The starting design is a 77-residue minibinder with two helices and a few strands, set against a 3-hydroxyacyl-CoA dehydrogenase from Actinomycetes.

Target sequence: MPPVVRRLAPYEPPAGVAVIPRPRPRPVPPPVPEPPSPPLDATRLLGVVLEVLDGRRPARLLRQVAVPGLAARLGALVRARSTRMVRAPRICHPSRFVAEVSVTVRREGRVLAVAARAEHRGGQWWLTAFTVLE

Starting binder sequence: HRFRNLRLIVRYIDDDGERRQVAVNDLPPDYQEEFFDFLDGFEGEGVDDEELAALVKIYHNMFFGLKAFDVEIEPLQ

The two are predicted to dock like this:
């Protein structure tokens, strides 16, 4: 629990007290090099999700790229709209079978951030988290 | 580097659901290096301020696990 002083109306940071958020734990690099991560086509995985969320592809396709809980949650968010990637997604591997994927998209005239997480299980990559940061 | 000459203010929701604000430039030096090393990877790729704000939100979410909802970009003096 952070030792914090809070001020909320309109937002003004507390005078003389900074609240520094804590980073998520960093993976420690293994002392012996590991084999490379399996290849991940992030453009395809994120592309399927974005096209489904735009109502351009059937929501059942989410089951091909996302774990069941995520596929169900994303299927509930489908709306007619237009989203495209501004540039190719970037991939960071916190561990061999985990990927953190990010991309900027343009949606209805706005540039938005997309953050996703994938895990390699049973010979393929599965999205386990997907968020559009509006 | 060009992004390091900017003041980047991130507004986010903390673990208690409270709205908070932090300037990347006021973070501890090691945290600042993490942010700017990520951003420097986009130098020369034609990133405008709107995309830069989105990229800062991405890294804030990845680094802290806290949802950023706004980014303000100002030049340093």
């Amino acid at each position: 629990m952070p030792p914090v002083v809070r001020r909320l109306a309109p937002y003004e940071p507390p005078a003389g007290v900074a609240v520094i958020p804590r980073p998520r734990p960093r993976p420690v690099p293994p002392p012996v090099p590991e084999p490379p991560s399996p290849p991940l086509d992030a453009t395809r995985l994120l592309g399927v999700v974005l096209e489904v969320l735009d109502g351009r592809r059937p929501a059942r396709l989410l089951r091909q790229v996302a774990v069941p809980g995520l596929a169900a949650r994303l299927g509930a968010l489908v709306r007619a709209r237009s989203t495209r990637m501004v540039r190719a997604p970037r991939i960071c591997h916190p561990s061999r079978f985990v990927a953190e994927v990010s991309v900027t998209v343009r949606r209805e005239g706005r540039v938005l951030a997309v953050a996703a997480r994938a895990e390699h299980r049973g010979g393929q990559w599965w999205l386990t988290a997907f968020t559009v940061l509006e | 580097h060009r992004f390091r000459n900017l003041r980047l203010i991130v507004r986010y929701i903390d673990d208690d659901g409270e709205r908070r604000q932090v300037a990347v430039n006021d973070l501890p030096p090691d945290y600042q290096e993490e942010f700017f090393d990520f951003l420097d990877g986009f130098e020369g790729e034609g990133v405008d301020d709107e995309e830069l704000a989105a990229l800062v939100k991405i890294y804030h979410n990845m680094f802290f696990g806290l949802k950023a909802f706004d980014v303000e970009i100002e030049p340093l003096q």

The binder's second helix lies across the target's strands, placing E50, E51, A54, L55 and I58 over target S102, T104, V111 and A113. At the end of that helix, binder F63 and F64 meet a proline-rich target loop, while binder F42 and E45 face a patch of target arginines.

All structures here are computed, and each mutation's effect is inferred from those predictions rather than measured. Each step alters the current lead, the highest-ranking design so far. Residues belong to the binder unless marked as the target's.

## Step 1: Q21M and E51H

What happens with Q21M in the second strand and E51H in the second helix?

Result: The pair ranks far lower and is dropped. Q21 has no stable partner, but E51 forms a salt bridge with target R87 and a hydrogen bond to target T104. Histidine lacks the negative charge for that bridge, a plausible cause. However, the variant cannot be placed reliably, and neither mutation is tested alone.

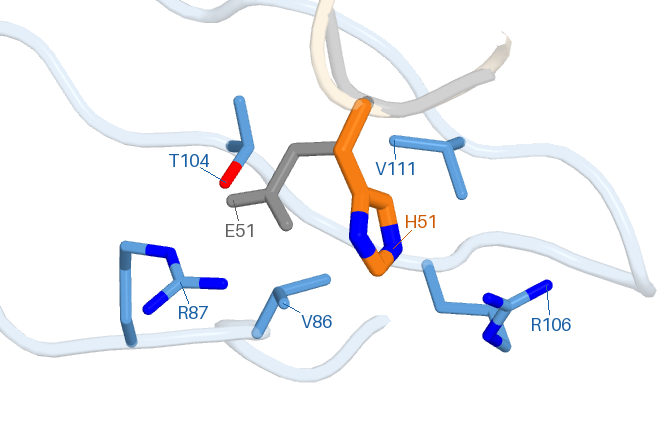
E51H, laid onto the earlier design's pose, near target R87, T104 and V111, with the old side chain gray, the new one orange and target residues blue. The close-ups each come from a single predicted structure, whose polar contacts are dashed; a bond that most other predictions lack is treated as absent in the text.

## Step 2: R20W

How does the second strand take a large aromatic ring, R20W?

Result: The design ranks lower, so the start remains the current lead. R20 only grazes target V19, whereas tryptophan rests against target P13, P14 and V19, and binder L66 gains contact with target P21. These added contacts do not explain the decline.

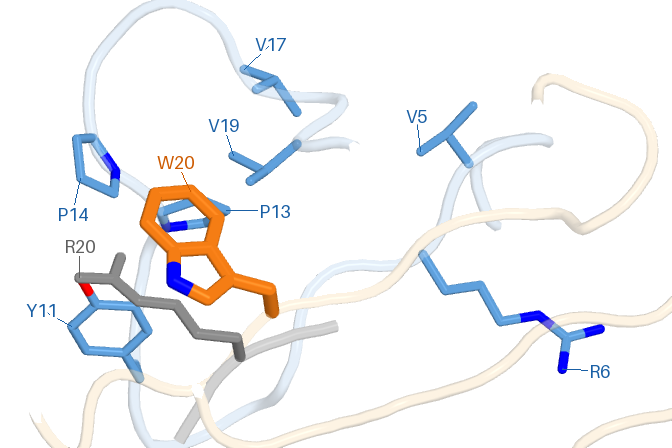
R20W beside target P13, P14 and V19.

## Step 3: M62F

What does M62F do near the end of the second helix?

Result: It ranks higher and becomes the current lead. M62 offers only a backbone hydrogen bond to target R24. Phenylalanine lies against target E100, S102 and A115, suggesting that a broad, rigid ring covers a part of the strand surface that flexible methionine leaves unused.

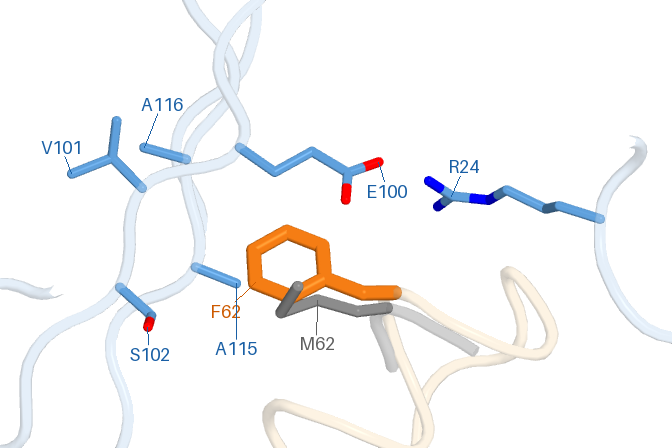
M62F among target R24, E100, S102 and A115.

## Step 4: N61L

Next door, what comes of trading an amide for a hydrocarbon, N61L?

Result: The design ranks higher, and N61L is carried forward. Both side chains touch target L133, but leucine is probably the better match for that nonpolar partner. Nearby, F38 gains contact with target S102, while F62 trades target S102 for target V101.

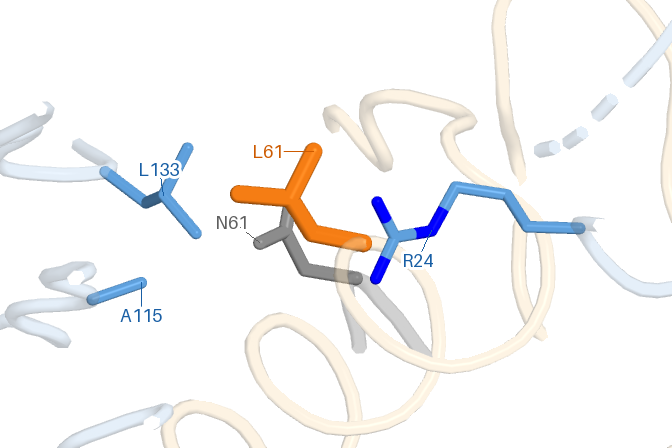
N61L with target R24, A115 and L133.

## Step 5: Q21K and L66F

How does Q21K in the second strand fare alongside the loop mutation L66F?

Result: Together they rank far lower, and neither is kept. Lysine gives the previously unpartnered position a salt bridge with target E12, and phenylalanine settles against target P21, which leucine only brushes. F38 loses target S102. These contacts do not account for so large a fall, and the blame cannot be divided.

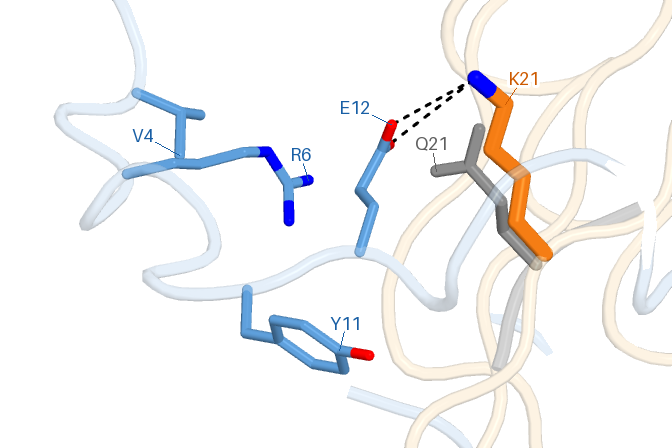
Q21K near target Y11 and E12.

## Step 6: F42Y

Does one added hydroxyl in the first helix, F42Y, make a difference?

Result: This variant ranks higher and takes over as the current lead. Either ring lies against target R87 and R90. Tyrosine may suit these arginines because it keeps the flat face while adding a polar edge, though no new hydrogen bond appears. Among other small shifts, F62 regains target S102 as F38 leaves it.

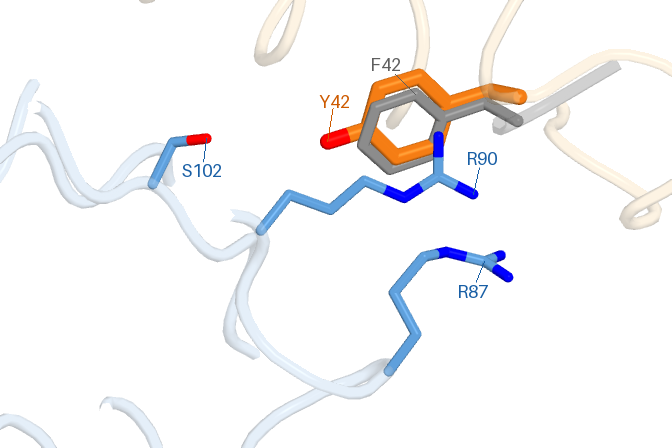
F42Y with target R87, R90 and S102.

## Step 7: G46E and F64W

What follows from G46E, between the helices, combined with F64W at the end of the second?

Result: The combination ranks far lower and is discarded. E46 makes a backbone hydrogen bond to target R87, which glycine scarcely reaches, and W64 keeps phenylalanine's contacts with target P21, R22 and P23. Target R90 gains F38 as a partner but loses its bonds to G41 and E45. Replacing a flexible glycine may disturb the loop, or tryptophan may fit poorly; this step cannot tell us which.

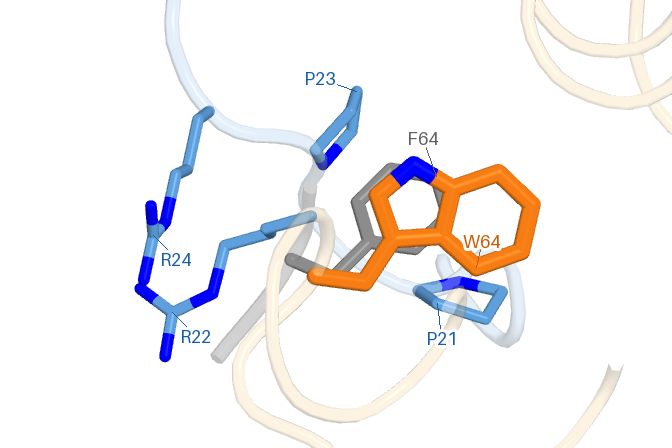
F64W against target P21, R22 and P23.

## Step 8: F63M

What if the second helix gives up a ring through F63M?

Result: The ranking is essentially unchanged, and the current lead stays. Methionine keeps the backbone hydrogen bond with target R24, which needs no particular side chain, but loses contact with target P23. Meanwhile, V22 gains target P21 and Y31 loses target I20.

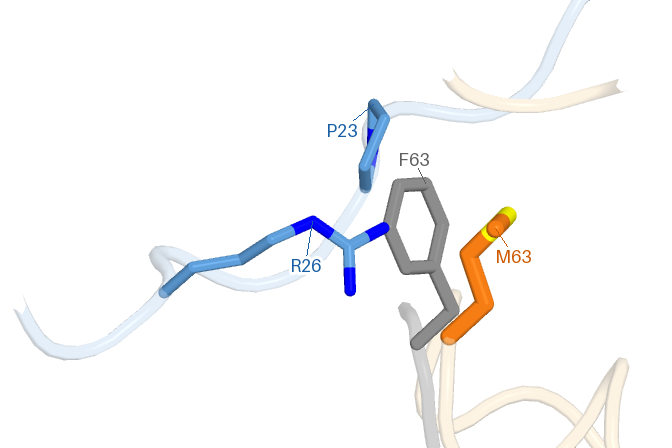
F63M near target P23 and R26.

## Step 9: L61F

And if that helix gains a ring instead, through L61F?

Result: It ranks about level, so leucine stays. Phenylalanine retains target L133 and also reaches target A115, while E45 loses its salt bridge with target R90. Nonpolar character seems to matter more here than extra size.

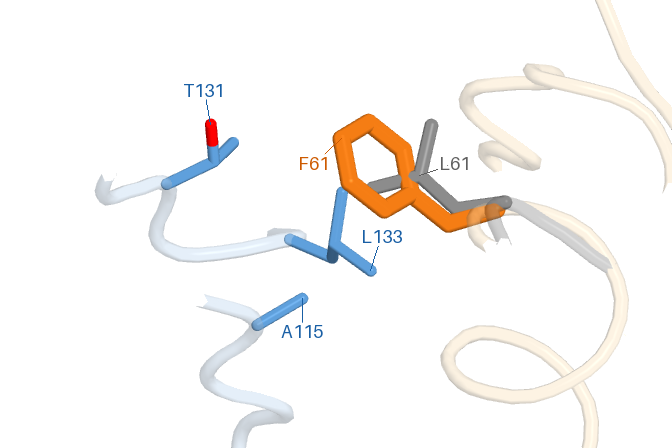
L61F with target A115, T131 and L133.

## Step 10: Y31S and F63M

How does F63M behave when joined by Y31S in the first helix?

Result: The pair ranks higher, and both mutations enter the current lead. Y31 leans on target I20 and P23, while serine only skims the latter. M63 now touches target P23 and keeps the backbone bond with target R24. V22 gains target P21, I58 gains target A115, and L27 and P28 release target I20.

Since F63M alone is neutral, Y31S appears to contribute, by itself or in combination. Perhaps the smaller residue lets the target loop settle differently.

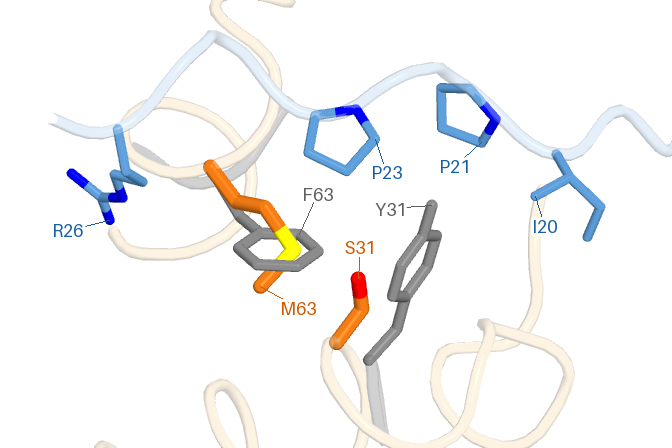
F63M and Y31S around target I20, P21, P23 and R26.

## Step 11: D70E

Does lengthening an acidic side chain in the third strand, D70E, matter?

Result: The rank hardly moves, and the mutation is left behind. Neither residue holds a lasting contact with the target, and a new contact between R11 and target A15 brings no evident benefit.

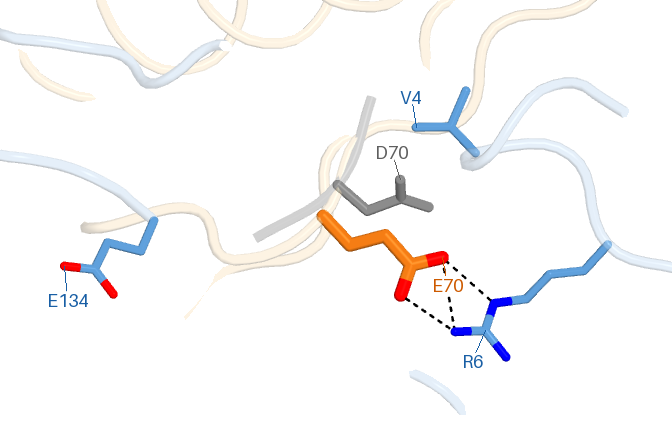
D70E with target V4, R6 and E134.

## Step 12: H60F

What does H60F bring to the second helix?

Result: It ranks much the same and is not adopted. Histidine has no consistent target partner, and phenylalanine only grazes target P21, although P28 regains target I20. Unlike position 62, this position seems to offer a ring little surface to cover.

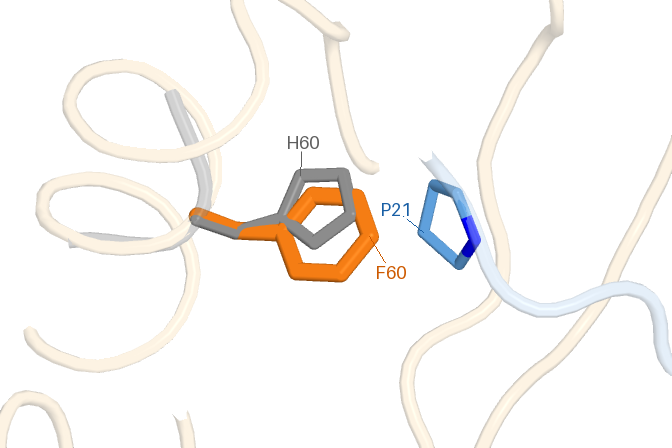
H60F near target P21.

## Step 13: R20Q and D26L

What happens when two charges go, through R20Q in the second strand and D26L in the following loop?

Result: The design ranks far lower, and the current lead stands. In that lead, R20 rests on target V19 and D26 brushes target I20; neither replacement keeps a stable contact. The binder shifts, Y12 and V22 lose target P21, and E34 loses its salt bridge with target R26. A new hydrogen bond from Y42 to target S102 apparently fails to compensate. Either mutation could be responsible.

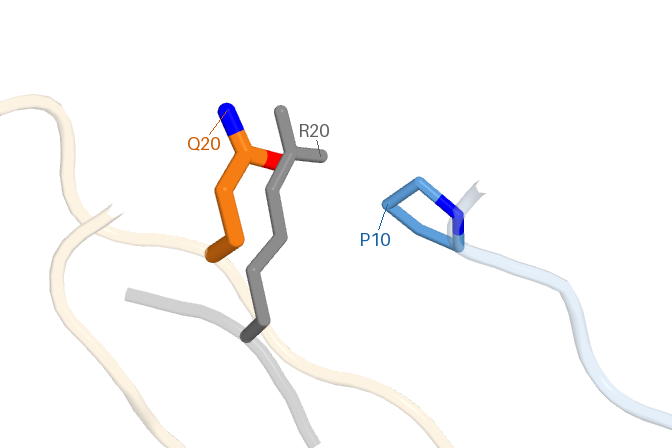
R20Q near target P10, with the old binder laid onto the new pose.

## Step 14: R20V and G46E

How about a branched strand residue, R20V, together with the loop mutation G46E?

Result: This pairing ranks lower and is set aside. Valine keeps target V19 and adds target V17, R19 gains contacts nearby, and E46 again makes a backbone bond to target R87. However, Y12 loses target P21, E34 loses target R26, and G41 loses target R90. That last loss occurs in both G46E variants, casting suspicion on the mutation without isolating it.

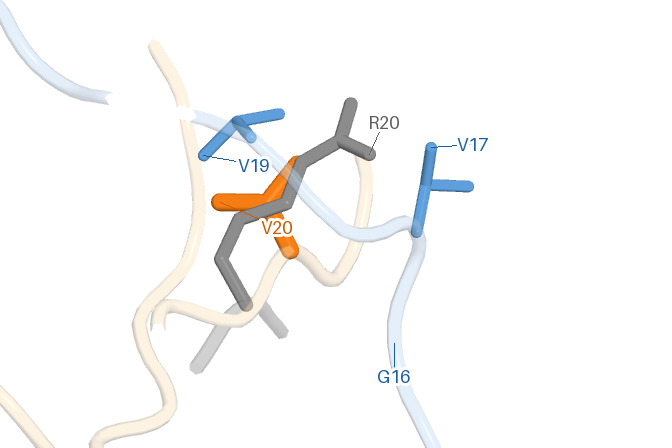
R20V beside target G16, V17 and V19.

## Step 15: N5R

Does a positive charge in an early loop, N5R, change anything?

Result: The variant ranks about even and is not retained. Neither asparagine nor the longer arginine engages the target steadily, so the charge presumably has nothing to pair with there.

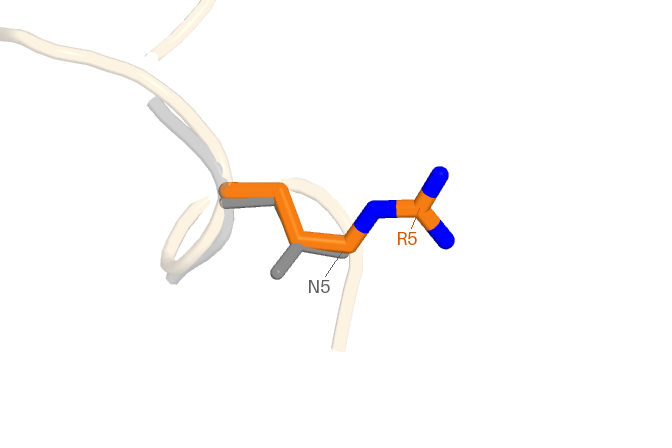
N5R, with no target residue close enough to be drawn.

## Step 16: D16N and H60F

What if the loop mutation D16N accompanies H60F?

Result: The design ranks neither clearly higher nor lower, leaving the current lead in place. Position 16 has no regular target contact as acid or amide, and F60 again only skims target P21. Y12 loses that same proline without apparent cost.

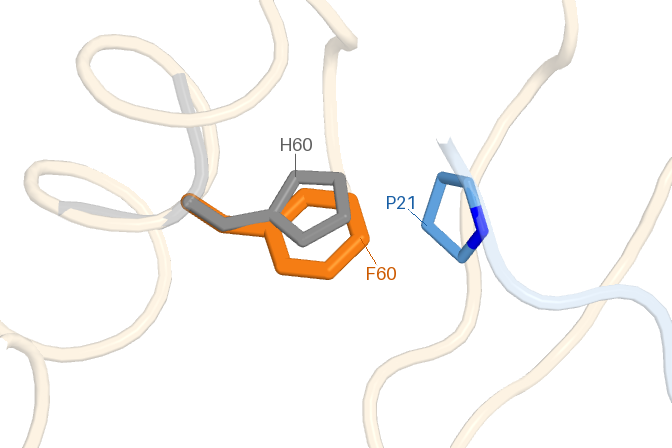
H60F beside target P21.

## Step 17: E74R

What does reversing a charge in the third strand, E74R, do?

Result: The ranking holds roughly steady, and glutamate stays. Neither side chain maintains contact with the target, which probably explains the indifference to charge.

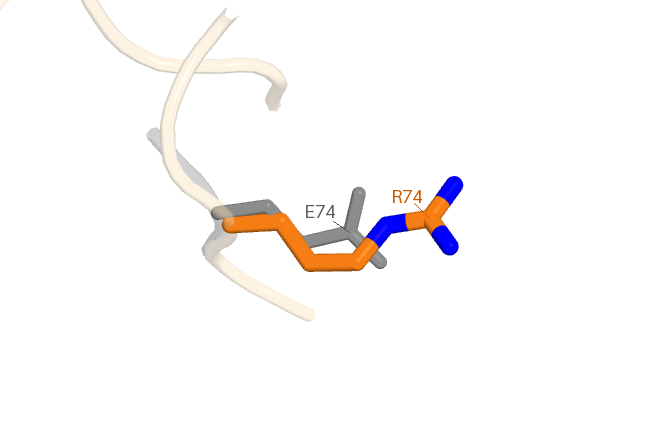
E74R, with no target residue near enough to show.

## Step 18: Y42S

What happens when Y42S keeps a hydroxyl in the first helix but removes the ring?

Result: The design ranks far lower, so tyrosine stays. Serine hydrogen-bonds to target R90 but gives up the ring's broad contact with target R87 and R90. E45 loses its salt bridges to both, and G41 loses its backbone bond to target R90, although F38 gains contacts there. The ring probably helps hold these arginines where their polar partners can reach them.

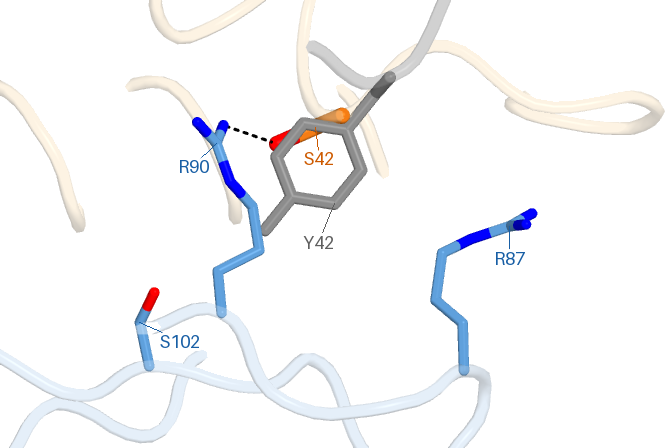
Y42S with target R87, R90 and S102.

## What the target wants

The best design overall comes from step 10. It carries Y31S, F42Y, N61L, M62F and F63M, ranks far higher than the start, and has a confidently predicted interface.

Final binder sequence: HRFRNLRLIVRYIDDDGERRQVAVNDLPPDSQEEFFDFLDGYEGEGVDDEELAALVKIYHLFMFGLKAFDVEIEPLQ

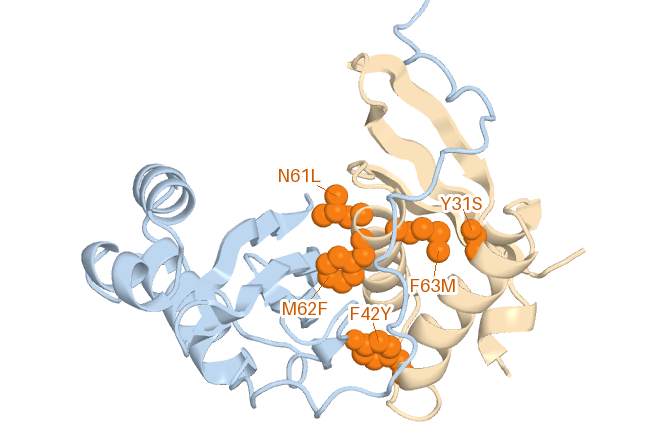
The final complex, with the target pale blue, the binder pale orange and side chains that differ from the start as orange spheres.

The predictions favor a largely nonpolar helix face over the target's strands, built from A54, L55, I58 and an aromatic ring at 62. Leucine or phenylalanine serves at 61; in the final model, L61 meets target T131 while K57 and K67 cover target L133. At target R87 and R90, they favor a ring at 42, tyrosine above phenylalanine, supported by acidic E45 and E51.

Along the target's proline-rich loop, the favored design uses backbone hydrogen bonds from Q21 and M63, packing from Y12, V22 and F64, and a salt bridge from E34 to target R26. Small S31 is favored in company with M63.

The predictions disfavor losing the ring at 42 or placing tryptophan at 20. Other replacements of R20, and those of Q21, D26, G46, E51, F64 and L66, call for caution, though they rank lower only in pairs and are never tested alone. Charge changes away from the interface offer little, and extra contacts alone do not ensure stronger predicted binding.